The target was type III pantothenate kinase from Tannerella serpentiformis.

Target sequence: MNLILDQGNTATKIVLVDRGEAVYSAACSRLTSEELAALIDRYRPECGIIASVAEPDPAWLPLLRRRLRRFLSLNDDPTIRLPITLGYRTPETLGRDRIAAAVGAWTLRPEVPLLIIDAGTAITYDVVLPPGHFVGGNISPGLTTRFRALHDYTRRLPLISERDEVPDLGVTTEEAILSGVVRGIVYEMNGYIETMHTKHPHAAVFLTGGHAPYFDRRLKCRTFASENLVWLGLNRIIEYNEDK

Starting binder sequence: SIVRLIRALFKFAEQSDYGLRLRRELEPDGTNIFYFRSDGGNEIILRVRNSRSYEIEANTEELAAALEAALAEALR

All structures and outcomes here were predicted by computation, and none was measured in the lab.

## Candidate 1: Glu27Tyr and Pro28Arg

Modelled with the target, the Glu27Tyr/Pro28Arg variant seemed a far weaker binder than the starting design, which remained the reference. Binder Glu27 had only grazed target Ser25, while the loop residue Pro28 had shared a backbone hydrogen bond with it. The variant could not be placed reliably, so neither mutation could be singled out.

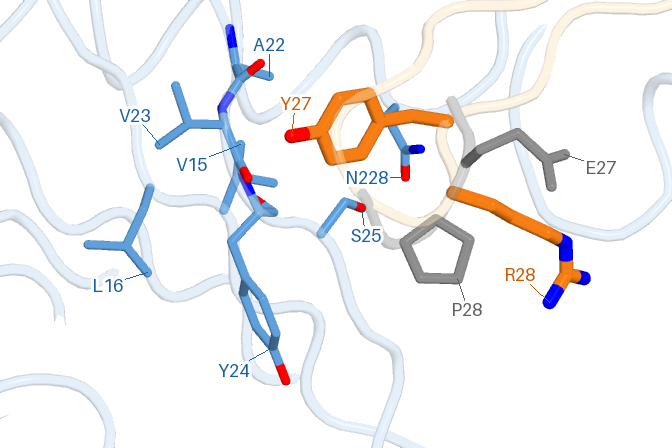
Glu27Tyr and Pro28Arg overlaid on the earlier pose near target Tyr24 and Ser25, with old side chains gray, new ones orange and target residues blue. Dashes in these pictures mark polar contacts in a single prediction; the text goes by what most predictions agree on, which may be fewer bonds.

## Candidate 2: Arg24Ala

For this binder, Arg24Ala was predicted to help binding, and the variant became the reference. In the binder's first strand, alanine gave up arginine's hydrogen bonds to target Ser226, Glu227 and Asn228, but kept the packing on Phe224 and Ser226 and the backbone pairing with Ala225. Binder Phe10 gained contact with target Leu108, and binder Ala13 a backbone hydrogen bond to target Arg222. A smaller side chain may have let the binder settle closer.

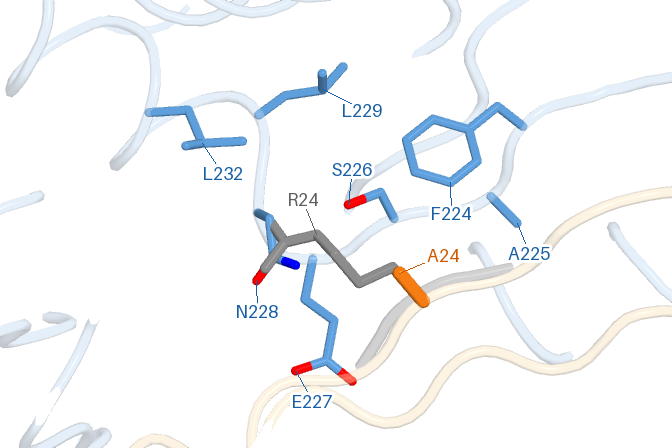
Arg24Ala beside target Phe224 through Asn228.

## Candidate 3: Val3Ile and Arg7Pro

Placed in the reference, Val3Ile and Arg7Pro shifted predicted binding very unfavorably and were dropped. In the binder's first helix, Ile3 still touched target Thr107 but no longer Leu108. Pro7 lay against Leu108, without arginine's hydrogen bond to the Thr107 backbone or its contact with target Pro110. Proline probably strained the helix, though it was not tested alone.

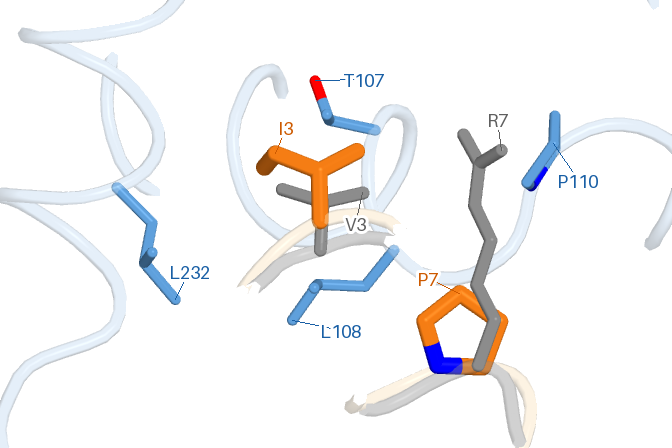
Val3Ile and Arg7Pro near target Thr107, Leu108 and Pro110.

## Candidate 4: Arg21Glu and Ala24Pro

Predicted binding after Arg21Glu and Ala24Pro was much weaker, so the reference stood. Binder position 21 lost its hydrogen bond to the target Leu219 backbone and its packing on Arg222. Pro24 no longer paired with target Ala225, and the binder shifted. Proline has no backbone NH to donate, which likely disrupted strand pairing, but the charge reversal may also have contributed.

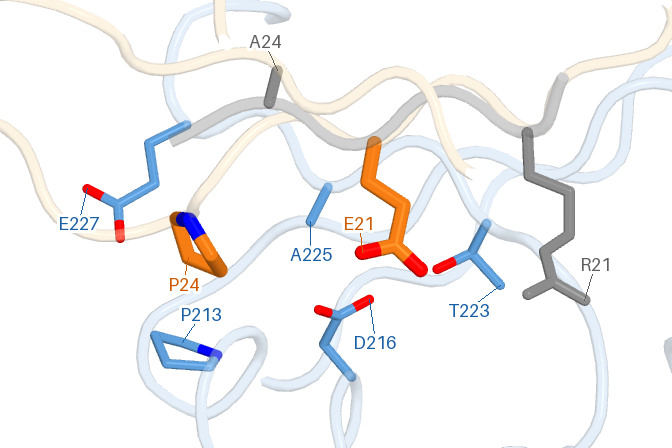
Ala24Pro and Arg21Glu near target Asp216, Thr223 and Ala225, with the old binder overlaid on the new pose.

## Candidate 5: Glu27Gln and Asp39Lys

In the modelled complex, the Glu27Gln/Asp39Lys variant appeared to bind about as well as the reference and was not adopted. Binder position 27 still only brushed target Ser25, and loop position 39 made no lasting contact either way. Both charge changes probably lay too far out to matter.

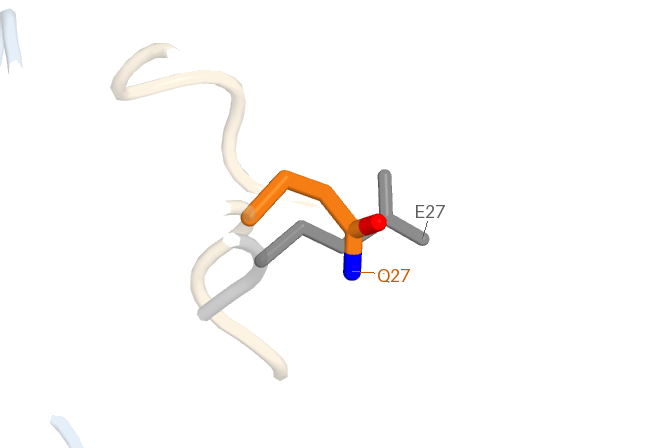
Glu27Gln, with no target residue near enough to draw.

## Candidate 6: Glu25Arg and Ser51Gly

Together, Glu25Arg and Ser51Gly were predicted to hinder binding and were discarded. Binder Glu25 had sat near the like-charged target Glu227, and Arg25 rested against that residue without forming a salt bridge. Binder loop position 51 skimmed target Glu21 before and after. The contacts did not explain the loss.

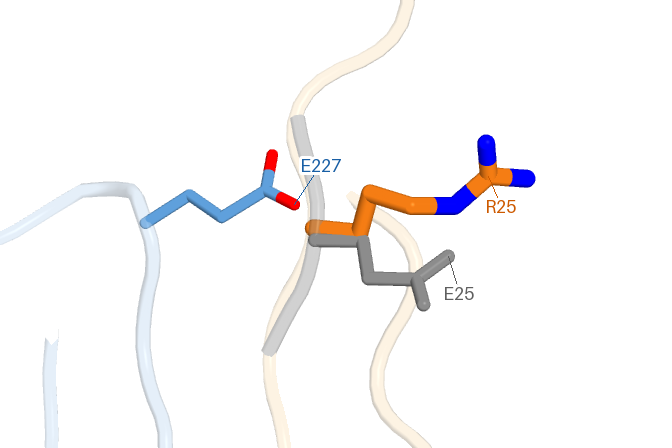
Glu25Arg next to target Glu227.

## Candidate 7: Arg7Asn

Introducing Arg7Asn moved computed binding unfavorably, and the reference kept Arg7. Asparagine hydrogen-bonded to the backbone of target Leu108 rather than Thr107 and lost the contact with Pro110. Arginine's longer reach and greater helix propensity may both have mattered.

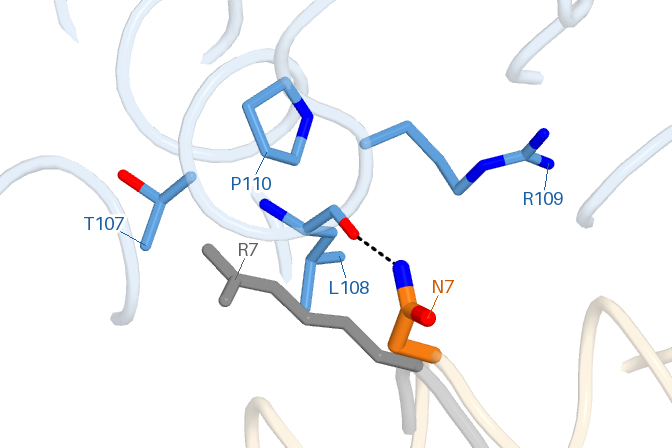
Arg7Asn beside target Thr107 through Pro110.

## Candidate 8: Ile2Thr and Phe10Leu

With Ile2Thr and Phe10Leu, binding was predicted to be stronger, and this candidate became the reference. Binder Ile2 had made only glancing contacts, whereas Thr2 hydrogen-bonded to the target Gly20 backbone and packed against Trp231 and Leu232. Binder Leu10 kept phenylalanine's contacts with target Arg109 and Phe224 but not Leu108 or Phe206. Binder Arg7 moved its packing from target Pro110 to Leu108. The helix may have seated better, though neither mutation could be credited alone.

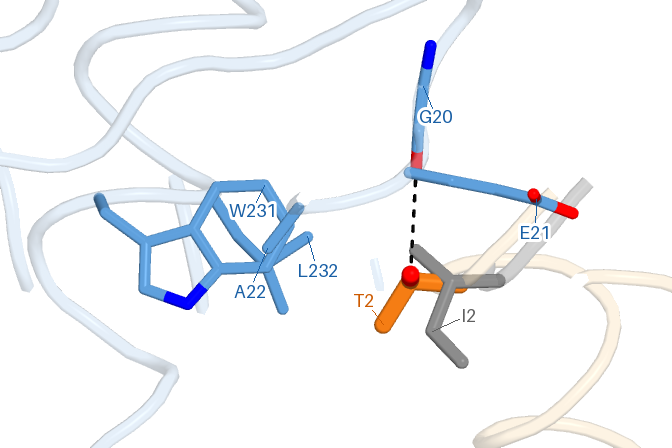
Ile2Thr among target Gly20, Glu21, Trp231 and Leu232.

## Candidate 9: Arg23Ser and Asp29Leu

The modelled Arg23Ser/Asp29Leu variant looked a far weaker binder and was set aside. Binder Arg23 had lain against target Ala225, and binder Asp29 had been in faint contact with target Val23 and Tyr24. No dependable pose emerged. Lost packing along the strand or a hydrophobic residue in the loop could have been responsible.

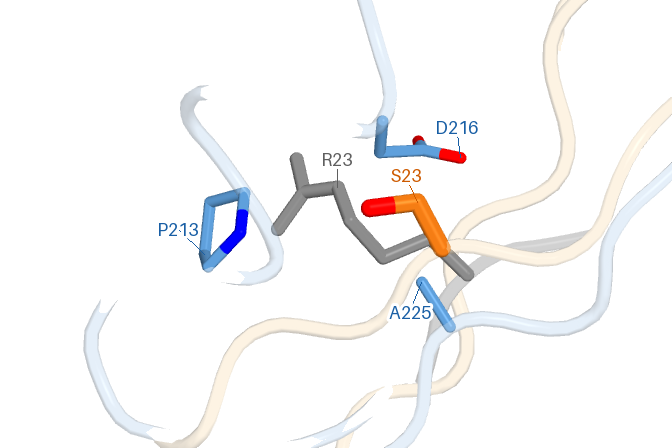
Arg23Ser overlaid on the earlier pose near target Pro213, Asp216 and Ala225.

## Candidate 10: Lys11Asp and Asn32Gln

Lys11Asp with Asn32Gln helped predicted binding, and both entered the reference. Lys11, in the binder's first helix, had made no stable contact, while Asp11 formed a salt bridge with target Arg109. In the binder's second strand, Gln32 preserved asparagine's hydrogen bond to target Asn228. The new charge pair was a plausible cause, but it was not isolated.

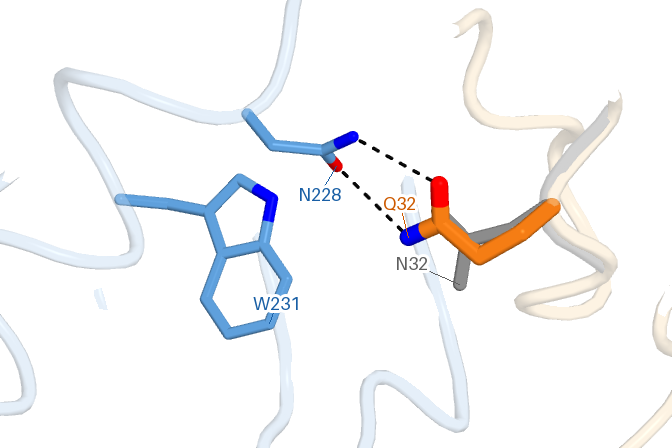
Asn32Gln near target Asn228 and Trp231.

## Candidate 11: Thr2Phe

In the reference background, Thr2Phe left predicted binding about where it was and was not kept. Binder Phe2 lost the hydrogen bonding to target Gly20 but packed against Asn228 as well as Trp231 and Leu232. The broader packing may have offset the polar loss.

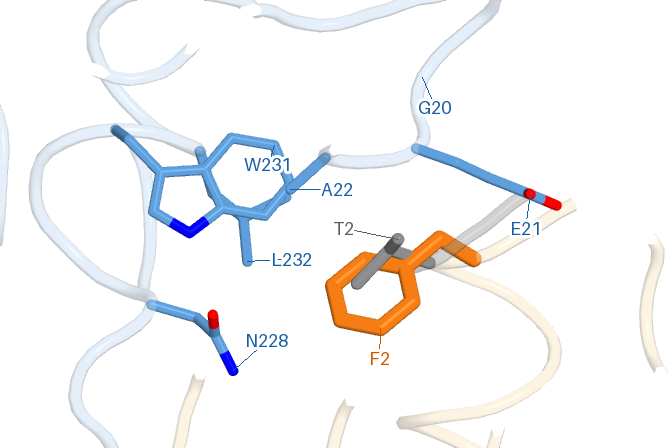
Thr2Phe near target Gly20, Asn228, Trp231 and Leu232.

## Candidate 12: Pro28Ile

Computed binding after Pro28Ile was far weaker, and the reference was unchanged. Binder Pro28 had made a backbone hydrogen bond with target Ser25, but with isoleucine the model found no convincing pose. A bulky, branched side chain may have disfavored the loop shape behind that bond.

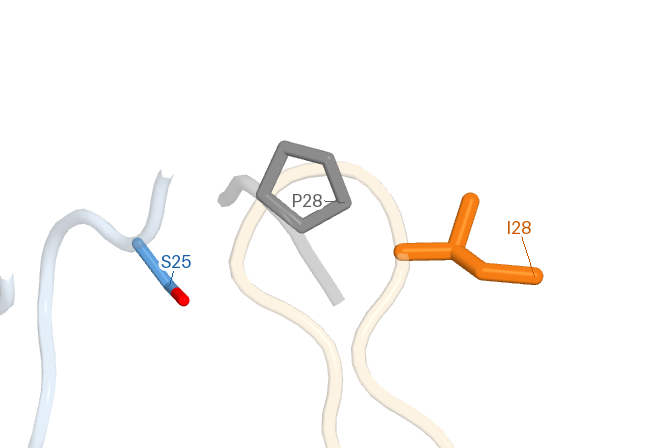
Pro28Ile overlaid on the earlier pose beside target Ser25.

## Candidate 13: Pro28Ser and Glu43Ser

When modelled, the Pro28Ser/Glu43Ser variant seemed no different as a binder and was not carried forward. Binder Ser28 retained the backbone bond with target Ser25, and position 43, in the third strand, stayed off the interface. Set against the arginine and isoleucine variants, this suggested that position 28 needed a small residue, not necessarily proline.

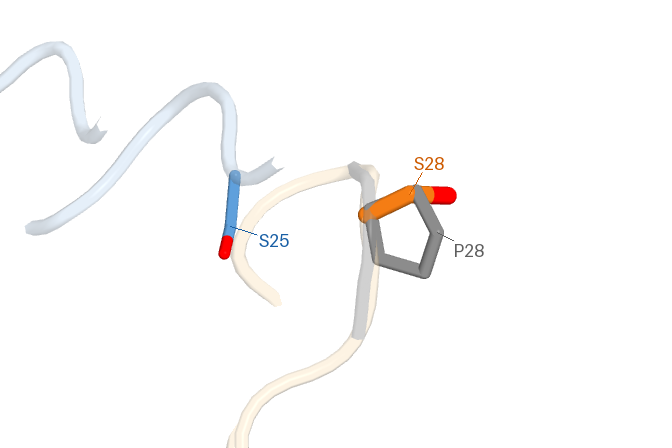
Pro28Ser beside target Ser25.

## Candidate 14: Ala13Arg

Ala13Arg was predicted to be roughly neutral for binding, so Ala13 stayed. In the binder helix, Arg13 traded alanine's backbone hydrogen bond to target Arg222 for a bond to the Thr223 backbone, bringing its positive charge near Arg222. Binder Arg21 gained hydrogen bonds to the target backbone, while binder Glu14 lost its salt bridge with target Arg109. These changes apparently balanced.

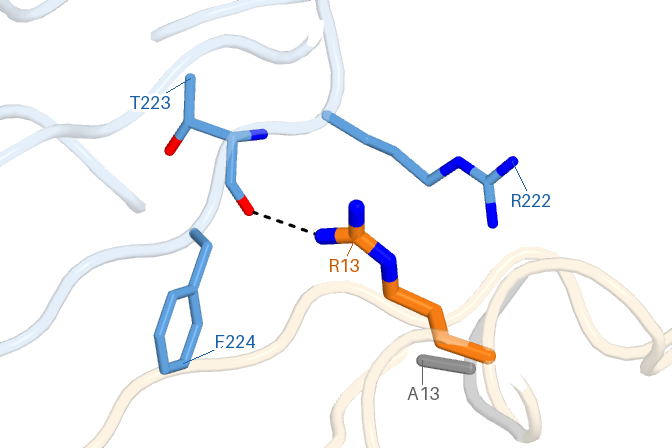
Ala13Arg near target Arg222, Thr223 and Phe224.

## Candidate 15: Glu14Arg

Placing Glu14Arg in the reference shifted predicted binding unfavorably, and it was dropped. Binder Glu14 had formed a salt bridge with target Arg109, whereas Arg14 only grazed target His202 and Arg222. Since the previous candidate had tolerated losing that bridge, adding positive charge at this spot between target arginines probably contributed.

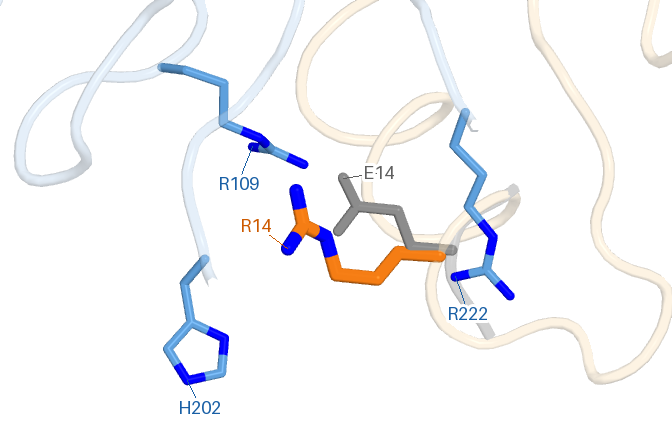
Glu14Arg among target Arg109, His202 and Arg222.

## Candidate 16: Ala13Arg and Glu27Leu

Predicted binding after Ala13Arg and Glu27Leu was about the same, and the reference held. Binder Arg13 again bonded to the target Thr223 backbone near Arg222. Binder Leu27, like glutamate, scarcely met target Ser25, consistent with a permissive position.

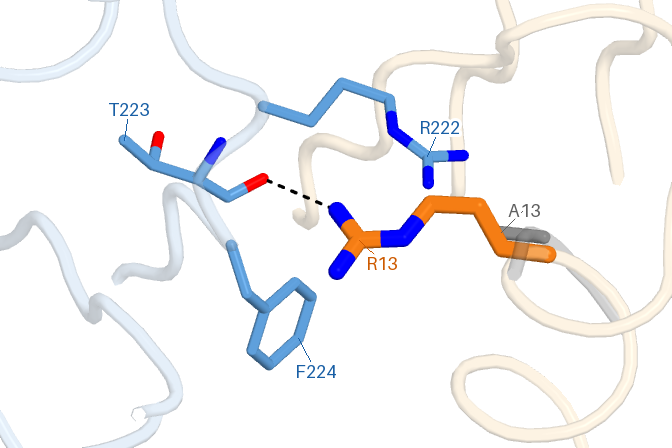
Ala13Arg, from the candidate with Glu27Leu, near target Arg222 through Phe224.

## Candidate 17: Ala13Arg and Glu25Gln

The Ala13Arg/Glu25Gln variant, modelled on the target, appeared comparable in binding and did not replace the reference. Binder Arg13 behaved as before. Binder Gln25 kept the packing on target Glu227 without the like-charge pairing, while binder Ser51 lost a hydrogen bond to target Glu21. Relieving the repulsion brought no evident gain.

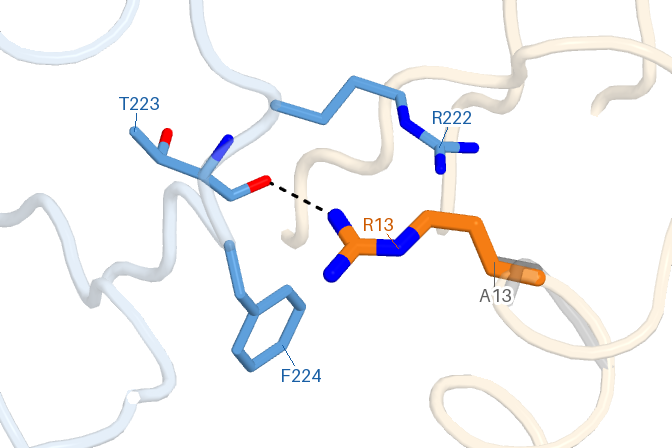
Ala13Arg, from the candidate with Glu25Gln, beside target Arg222 through Phe224.

## What the predictions favored

Candidate 10 was the best overall, carrying Ile2Thr, Phe10Leu, Lys11Asp, Arg24Ala and Asn32Gln. It was predicted to bind far better than the starting design, with a confidently modelled interface.

Final binder sequence: STVRLIRALLDFAEQSDYGLRLRAELEPDGTQIFYFRSDGGNEIILRVRNSRSYEIEANTEELAAALEAALAEALR

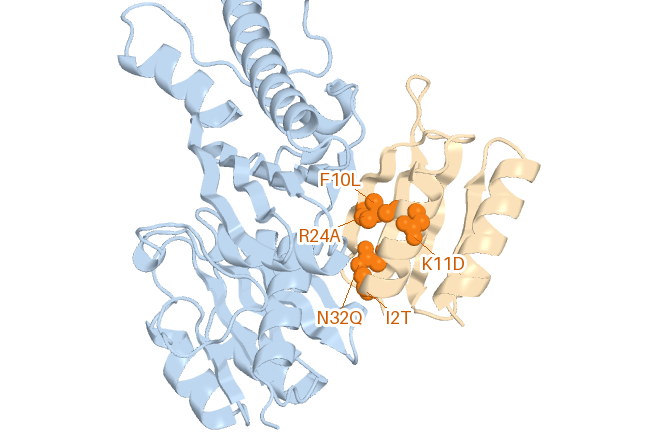
The final complex, with the target pale blue, the binder pale orange and side chains that differ from the start as orange spheres.

The predictions favored a binder strand paired with target Ala225 and Glu227. Binder Leu22 and a small Ala24 covered target Phe224, and binder Leu26 packed on target Trp231. Binder Arg23 and Arg37 formed salt bridges with target Asp216, and binder Gln32 hydrogen-bonded to target Asn228. A small residue at binder position 28, proline or serine, preserved the backbone bond with target Ser25.

In the binder helix, the models favored hydrophobic Val3, Ile6 and Leu10 over target Leu108 and Phe224, a long Arg7 reaching the target Thr107 backbone, and acidic residues at 11 and 14 facing target Arg109. Binder position 2 accepted threonine or phenylalanine against target Trp231 and Leu232, while positions 13, 27, 39 and 43 showed some freedom.

The predictions disfavored binder Asn7, Arg14 and bulky residues at 28. Variants with proline in the binder's contact helix or paired strand also fared poorly, as did Arg23Ser/Asp29Leu and Glu25Arg/Ser51Gly, although those mutations were only tried in pairs.